The target is an ArsR family transcriptional regulator from Halobacteria, or possibly one domain of it. The binding site spans a helical stretch with acidic side chains, a loop rich in glycine and alanine, and neighbouring strands.

Target sequence: MGDSEDSDDERDDTGKFTEKYPASAFLDALRNLGGAAGTADVADEIGCPQRTAYHRLSNLRDDGQIDSRQVGGAMLWVVENGG

The starting design is a helical minibinder of 88 residues: SRREIRAMHIRRMRQVLREVSIEELERLIEAVARGREAGMRAIRNSPNLSPRIKRVLLEALGGIGQATFYFTLMQGREENIRARRAAQ

Here is the predicted structure of the unmutated complex.
Amino acid sequence: MGDSEDSDDERDDTGKFTEKYPASAFLDALRNLGGAAGTADVADEIGCPQRTAYHRLSNLRDDGQIDSRQVGGAMLWVVENGG
Amino acid sequence: SRREIRAMHIRRMRQVLREVSIEELERLIEAVARGREAGMRAIRNSPNLSPRIKRVLLEALGGIGQATFYFTLMQGREENIRARRAAQ
């Protein structure tokens, strides 16, 4: 794997892409949004597709780092300190 | 940018929600929990919100995610409860 920054995001050599959106960025996004936010607003905060945000937030929830609840047709993601 | 617009909507919401009764906030929260359109209708039809507050809330619900809007209403309710208790 090269250490040049120009090869990390867009270069694919049949392996895995490097982590373009690390898990910590999603936690930071939730904190910046006041401790909770919907998937669309997290995606906008990060600059990633909504399906990417959904999968990463789901992984954080499954790891126990955040919680979620359904709000109508949308998912609310919550940093665990309000309930 | 979309981030800046979202931040503006949340900031304006937080400011006007201080003027909304806890009871009206609870009604709005329940409506938004059912969906964006139910939330829009509850805001538009409320007899308890001034036209200025309606405009701010409708613009925010149109410009940020429904779940984020819901959470912002919840924060406003909690802040107003704390303010009421501090005044007693």

All structures and binding effects described here are computational predictions, not measurements. Each step makes one or two replacements in the working design, the best so far, and is judged against it.

## Step 1: Positions 6 and 65

Q: Is changing binder arginine 6 to glutamate and glycine 65 to leucine likely to hurt the interaction?

A: Yes, the predicted harm is large. In the working design, Arg6 in helix 1 forms a salt bridge with target Glu45 and lies against Leu33, Asp41 and Asp44. The backbone of loop residue Gly65 hydrogen-bonds to target Asp41. The variant has no reliable placement. Charge repulsion and a crowded loop are both plausible causes.

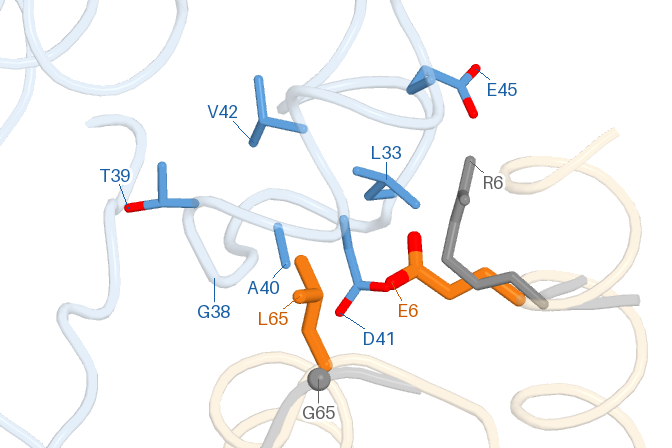
Arginine 6 to glutamate and glycine 65 to leucine, overlaid on the earlier pose near target Asp41 and Glu45, with old side chains gray, new ones orange and target residues blue. Dashes in these pictures mark polar contacts in a single prediction; the text follows the consensus of the predictions, so the two can differ.

## Step 2: Positions 33 and 66

Q: Does changing binder alanine 33 to glycine and glutamine 66 to serine enhance predicted binding?

A: Yes, it does, and both replacements join the working design. Position 33, in helix 2, keeps its backbone hydrogen bond with target Gly72. In helix 5, Gln66 bonded to the backbone of target Val71, whereas Ser66 only grazes Ala74. Binder Tyr70 also loses contact with target Leu76. These contacts do not explain the gain.

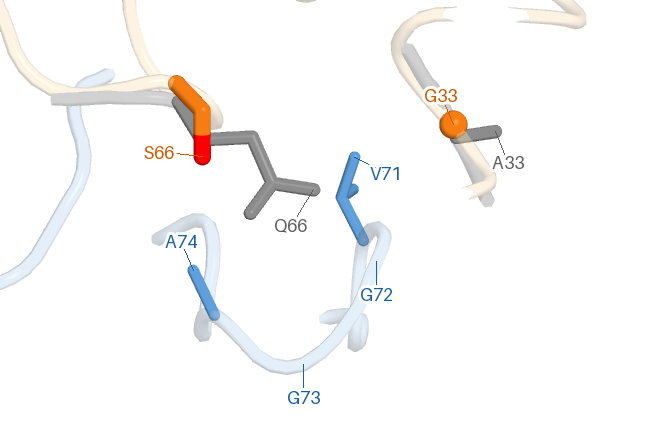
Alanine 33 to glycine and glutamine 66 to serine, beside target Val71, Gly72 and Ala74.

## Step 3: Position 83

Q: Does binder alanine 83 to arginine compromise predicted binding?

A: No, it roughly matches the working design, which stays unchanged. Neither side chain at this position, late in helix 5, makes lasting contact with the target.

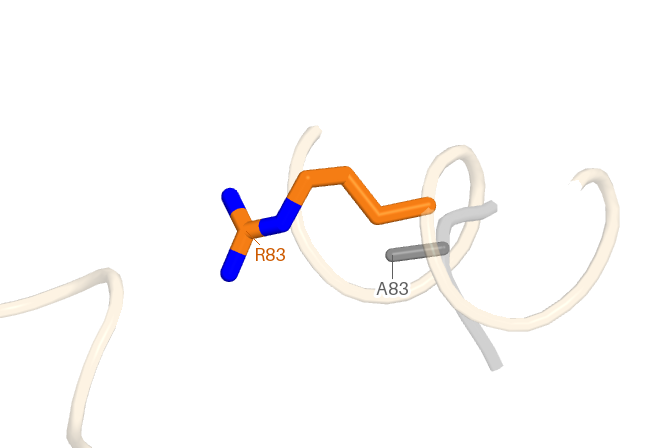
Alanine 83 to arginine, with no target residue near enough to draw.

## Step 4: Positions 3 and 33

Q: Does changing binder arginine 3 to tyrosine and glycine 33 to glutamine weaken or strengthen the grip?

A: It is predicted to weaken it. Tyr3 still rests on target Glu45 but cannot form arginine's salt bridge. Binder Arg6 trades its own Glu45 bridge for one with Asp41 and leaves target Leu33. Gln33 keeps the backbone bond to target Gly72. Leaving Glu45 unpaired may be the cost, although glutamine could contribute.

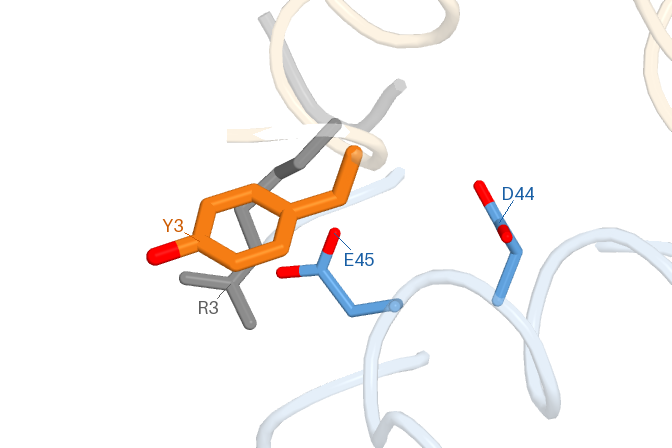
Arginine 3 to tyrosine, beside target Asp44 and Glu45.

## Step 5: Position 7

Q: Is binder alanine 7 to arginine likely to hurt the interaction?

A: No, it should help, and Arg7 is carried forward. Alanine makes no regular contact, while arginine reaches from helix 1 to form a salt bridge with target Glu45. Another positive charge by this acidic patch probably outweighs the contact that binder Arg6 loses with target Leu33.

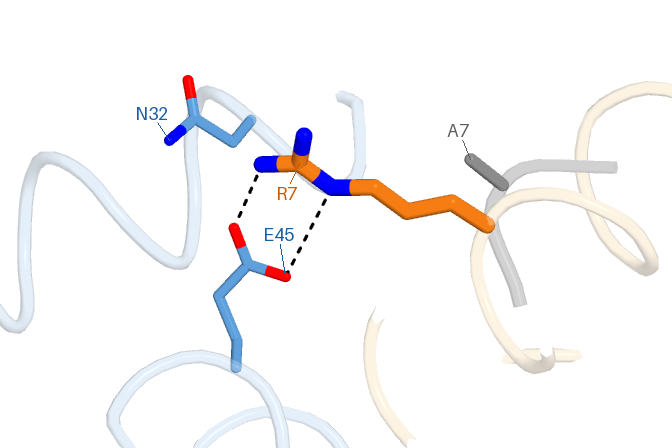
Alanine 7 to arginine, near target Asn32 and Glu45.

## Step 6: Positions 7 and 33

Q: Does changing binder arginine 7 to valine and glycine 33 to asparagine enhance predicted binding?

A: No, it reduces it sharply. Valine is short and uncharged, and the salt bridge to target Glu45 disappears. Asn33 preserves the backbone bond with target Gly72. The lost charge probably matters, but a larger residue at position 33 may add to the damage.

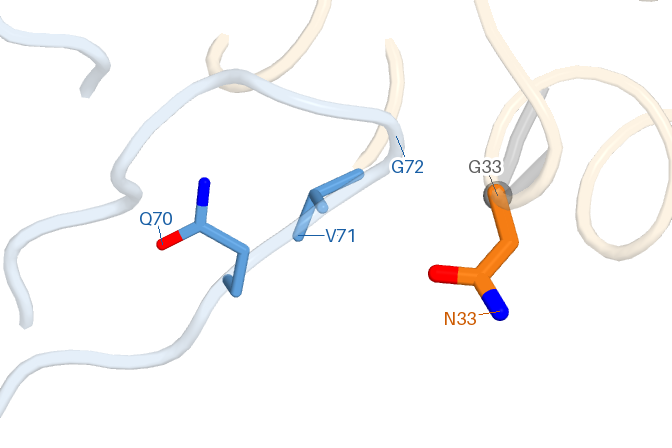
Glycine 33 to asparagine, beside target Gln70, Val71 and Gly72.

## Step 7: Positions 28 and 71

Q: Does changing binder leucine 28 to isoleucine and phenylalanine 71 to glutamine compromise predicted binding?

A: Yes, severely. Leu28 in helix 2 has no steady partner on the target, but Phe71 in helix 5 covers target Gly34, Gly35, Ala36 and Leu76. The variant's position is uncertain. Polar, flexible glutamine probably suits this surface less well than a flat hydrophobic ring, though isoleucine could also disturb the binder's fold.

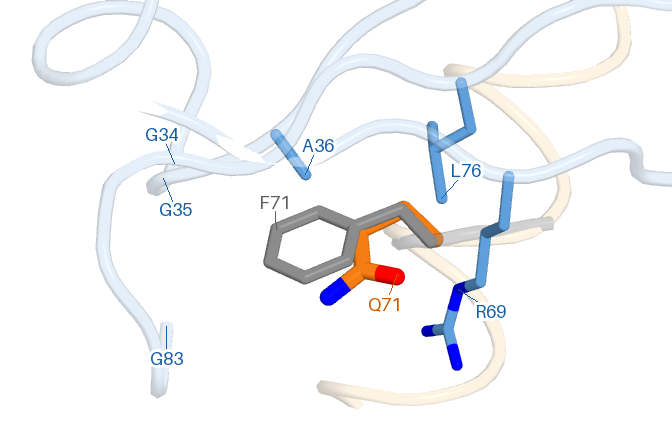
Phenylalanine 71 to glutamine, near target Gly34, Gly35, Ala36 and Leu76.

## Step 8: Position 67

Q: Does binder alanine 67 to glutamate weaken or strengthen the grip?

A: The predicted grip is far weaker. Ala67 in helix 5 sits against target Leu76, and with glutamate no dependable complex emerges. A longer, charged side chain probably cannot fit this close hydrophobic contact, where it would also have to shed water.

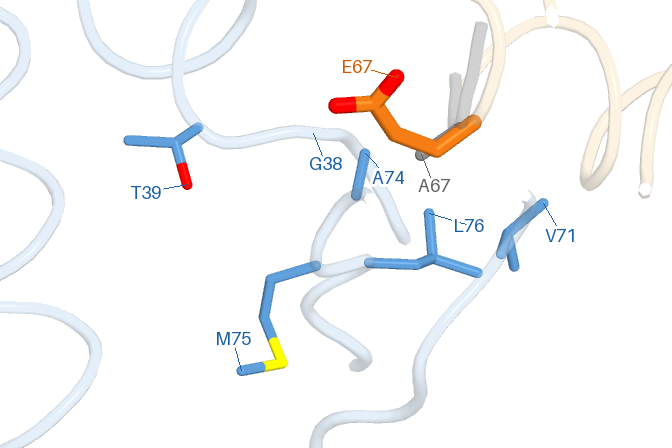
Alanine 67 to glutamate, near target Val71, Ala74 and Leu76.

## Step 9: Positions 66 and 71

Q: Is changing binder serine 66 to aspartate and phenylalanine 71 to tyrosine likely to hurt the interaction?

A: Yes, it likely hurts a great deal. Ser66 brushes target Ala74, and Phe71 covers the glycine-rich loop and Leu76. The variant cannot be placed with confidence. Either the added negative charge or the ring's new hydroxyl could be responsible.

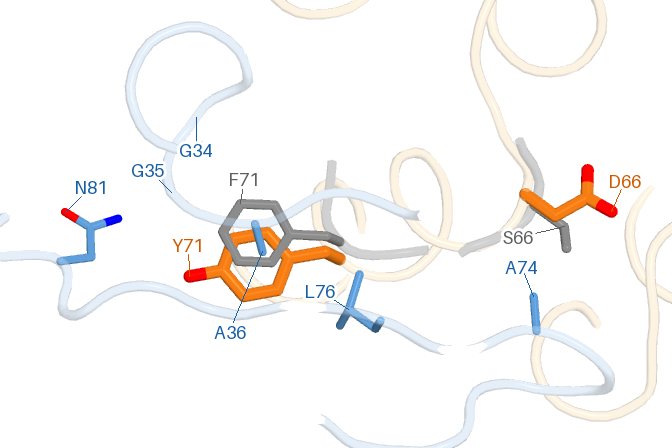
Serine 66 to aspartate and phenylalanine 71 to tyrosine, near target Gly34, Ala36, Ala74 and Leu76.

## Step 10: Positions 3 and 71

Q: Does changing binder arginine 3 to glutamate and phenylalanine 71 to tryptophan enhance predicted binding?

A: No, it reduces it. Glu3 puts a negative charge beside target Glu45 in place of a salt bridge, and binder Arg2 and Arg6 lose packing against Asp44 and Glu45, respectively. Trp71 still covers target Gly35, Ala36 and Leu76 and hydrogen-bonds to the Gly34 backbone. Repulsion seems the likelier cause, but tryptophan is not tested alone.

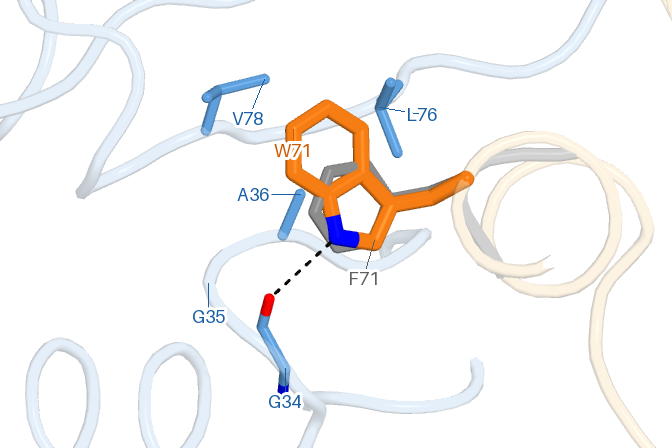
Phenylalanine 71 to tryptophan, by target Gly34, Gly35, Ala36 and Leu76.

## Step 11: Positions 72 and 83

Q: Does changing binder threonine 72 to arginine and alanine 83 to arginine compromise predicted binding?

A: No, it is an improvement, and both are kept. Where Thr72 makes no steady contact, arginine reaches from helix 5 to hydrogen-bond with the backbone of target Leu33. Binder Arg6 regains that leucine, while Phe71 slips off target Gly34. Arg83 remains away from the target and was neutral alone in step 3, so Arg72 probably supplies the gain.

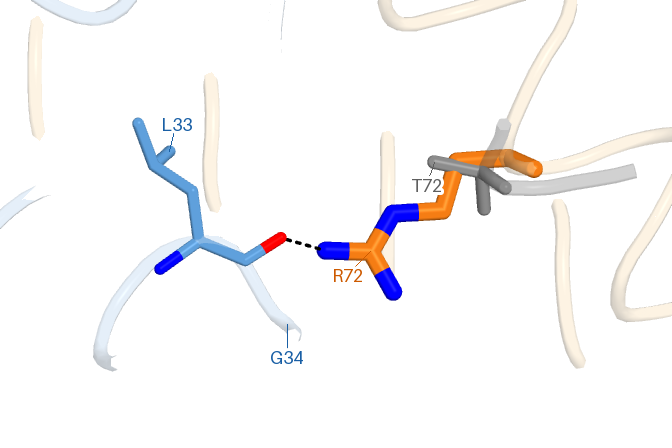
Threonine 72 to arginine, beside target Leu33 and Gly34.

## Step 12: Position 65

Q: Does binder glycine 65 to phenylalanine weaken or strengthen the grip?

A: It is predicted to weaken it greatly. Gly65 brings its backbone close enough to bond with target Asp41, and the variant has no trustworthy pose. As with leucine in step 1, a bulky side chain may block that approach or prevent a loop shape that glycine allows.

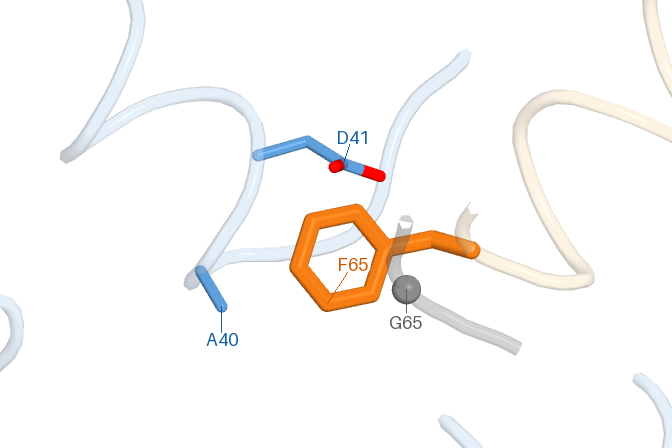
Glycine 65 to phenylalanine, near target Ala40 and Asp41.

## Step 13: Positions 7 and 71

Q: Is changing binder arginine 7 to glutamine and phenylalanine 71 to leucine likely to hurt the interaction?

A: Yes, a large loss is expected. In this working design, Arg7 only skims target Glu45, while Phe71 rests on Ala36 and Leu76. The variant's placement is unreliable. Leucine keeps the hydrophobicity but lacks a flat ring, and glutamine removes a charge, so either may contribute.

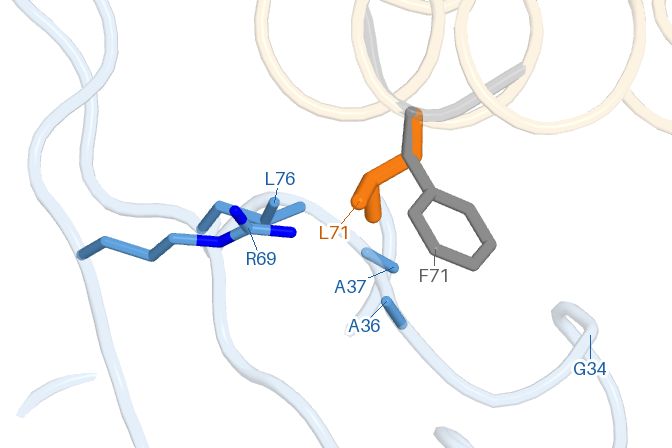
Phenylalanine 71 to leucine, overlaid on the earlier pose near target Gly34, Ala36 and Leu76.

## Step 14: Positions 60 and 72

Q: Does changing binder alanine 60 to threonine and arginine 72 to lysine enhance predicted binding?

A: Yes, it enhances it, and both enter the working design. Position 60, in helix 4, makes no lasting target contact before or after. Lys72 keeps the positive charge and the hydrogen bond to the backbone of target Leu33. The contacts do not reveal which replacement helps, or why.

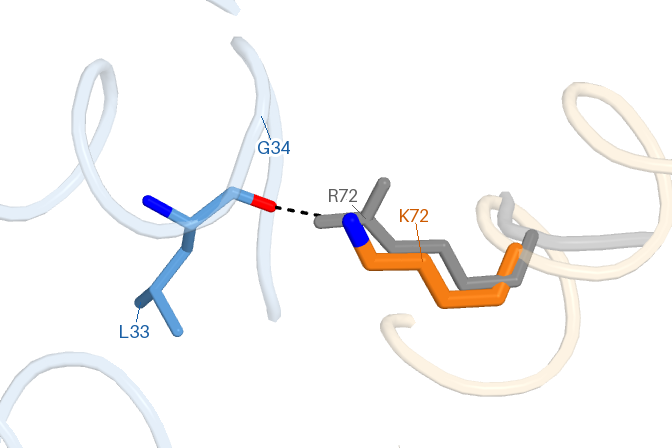
Arginine 72 to lysine, beside target Leu33 and Gly34.

## Step 15: Positions 33 and 64

Q: Does changing binder glycine 33 to serine and isoleucine 64 to lysine compromise predicted binding?

A: Yes, by a wide margin. Ser33 retains the backbone bond with target Gly72. Loop residue Ile64 hardly meets target Asp41, whereas Lys64 leans on it and forms a salt bridge with Asp44. However, binder Arg2 loses its Asp44 bridge, and Gly65 its Asp41 bond. Lysine may displace more useful contacts, though serine could share the blame.

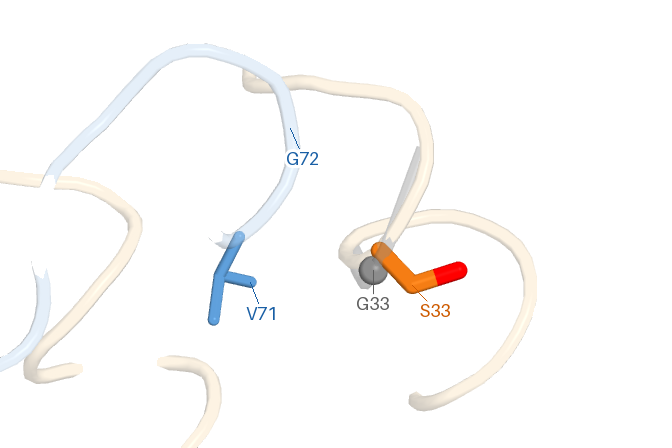
Glycine 33 to serine, beside target Val71 and Gly72.

## Step 16: Positions 40 and 66

Q: Does changing binder methionine 40 to lysine and serine 66 to aspartate weaken or strengthen the grip?

A: The modelled grip is much weaker. Position 40, in helix 3, has no steady target contact either way, and Asp66 loses serine's faint touch on target Ala74. So small a contact change explains little. Aspartate also features in step 9, which makes it suspect, but lysine could unsettle the binder's own packing.

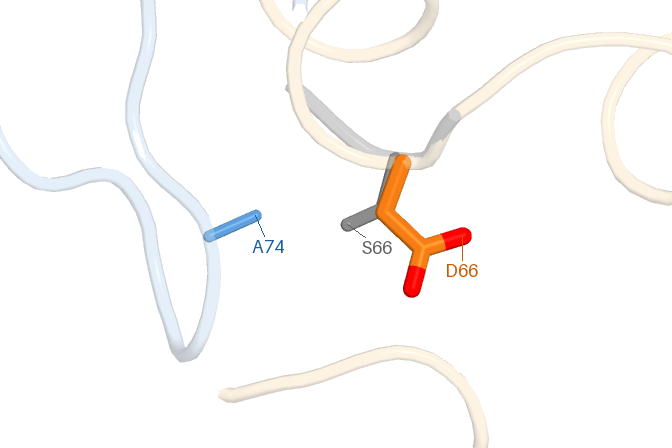
Serine 66 to aspartate, near target Ala74.

## Step 17: Position 70

Q: Is binder tyrosine 70 to methionine likely to hurt the interaction?

A: Yes, the predicted loss is large. Tyr70 in helix 5 lies against target Val71, and methionine touches both Val71 and Gly72. Yet binder Gly33 loses its bond to target Gly72, Arg2 its bridge to Asp44, and Arg6 its packing on Asp41. The rigid ring may hold the binder at an angle that supports these other contacts.

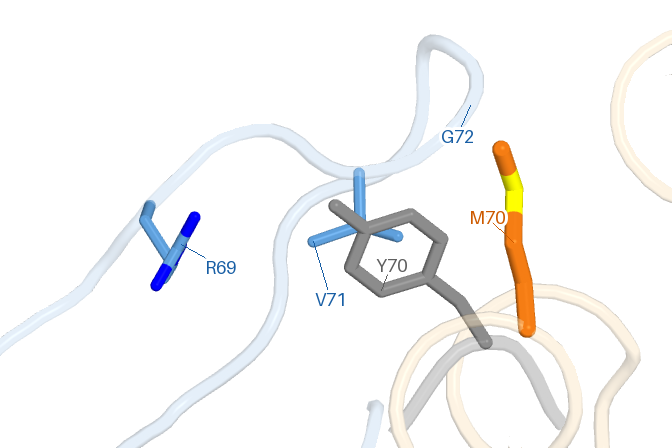
Tyrosine 70 to methionine, near target Arg69, Val71 and Gly72.

## Step 18: Position 7

Q: Does binder arginine 7 to lysine enhance predicted binding?

A: No, it is essentially unaltered, so Arg7 stays. Arginine forms a salt bridge with target Glu45, while lysine makes only glancing contact. Positive charge nearby may matter more than this particular bridge.

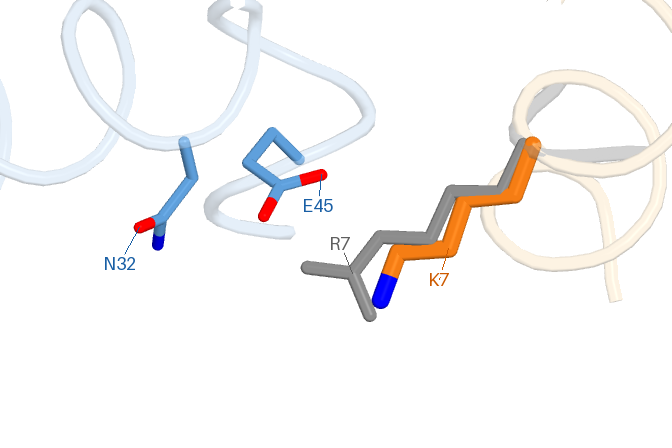
Arginine 7 to lysine, near target Asn32 and Glu45.

## What the target wants

The best design overall comes from step 14. It differs from the start by Arg7, Gly33, Thr60, Ser66, Lys72 and Arg83, and is predicted to bind far better, with a confidently modelled interface.

Final sequence: SRREIRRMHIRRMRQVLREVSIEELERLIEAVGRGREAGMRAIRNSPNLSPRIKRVLLETLGGIGSATFYFKLMQGREENIRRRRAAQ

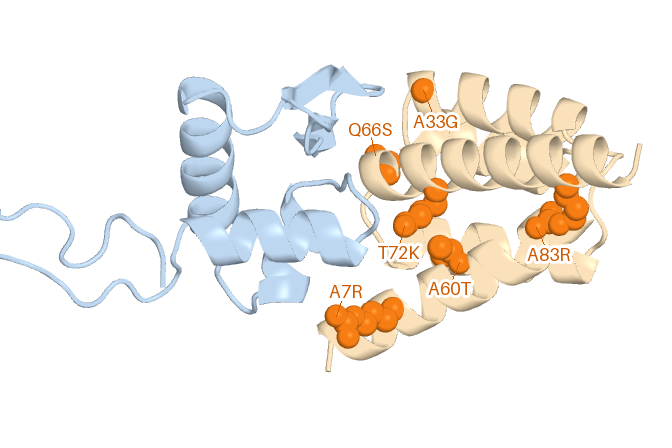
The final complex, with the target pale blue, the binder pale orange and side chains that differ from the start as orange spheres.

The predictions favor positive charge along binder helix 1, with Arg2, Arg3, Arg6 and Arg7 facing target Asp44 and Glu45. Lysine serves about equally at position 7.

They also favor small residues where the chains come close: binder Gly65 at target Asp41, Ala67 at Leu76 and, less certainly, Gly33 at Gly72. Binder Thr68 hydrogen-bonds to target Gly38 and Asp41, and Gln75 to Gly34, although neither is varied.

In helix 5, aromatic Tyr70 suits target Val71, and Phe71 suits the glycine-rich loop and Leu76. Position 72 favors a long, positive hydrogen-bond donor that reaches the backbone of target Leu33.

The clearest things to avoid are bulk at binder position 65, glutamate at 67 and methionine at 70. Paired replacements also caution against acidic residues at 3, 6 or 66, lysine at 64, and replacing Phe71.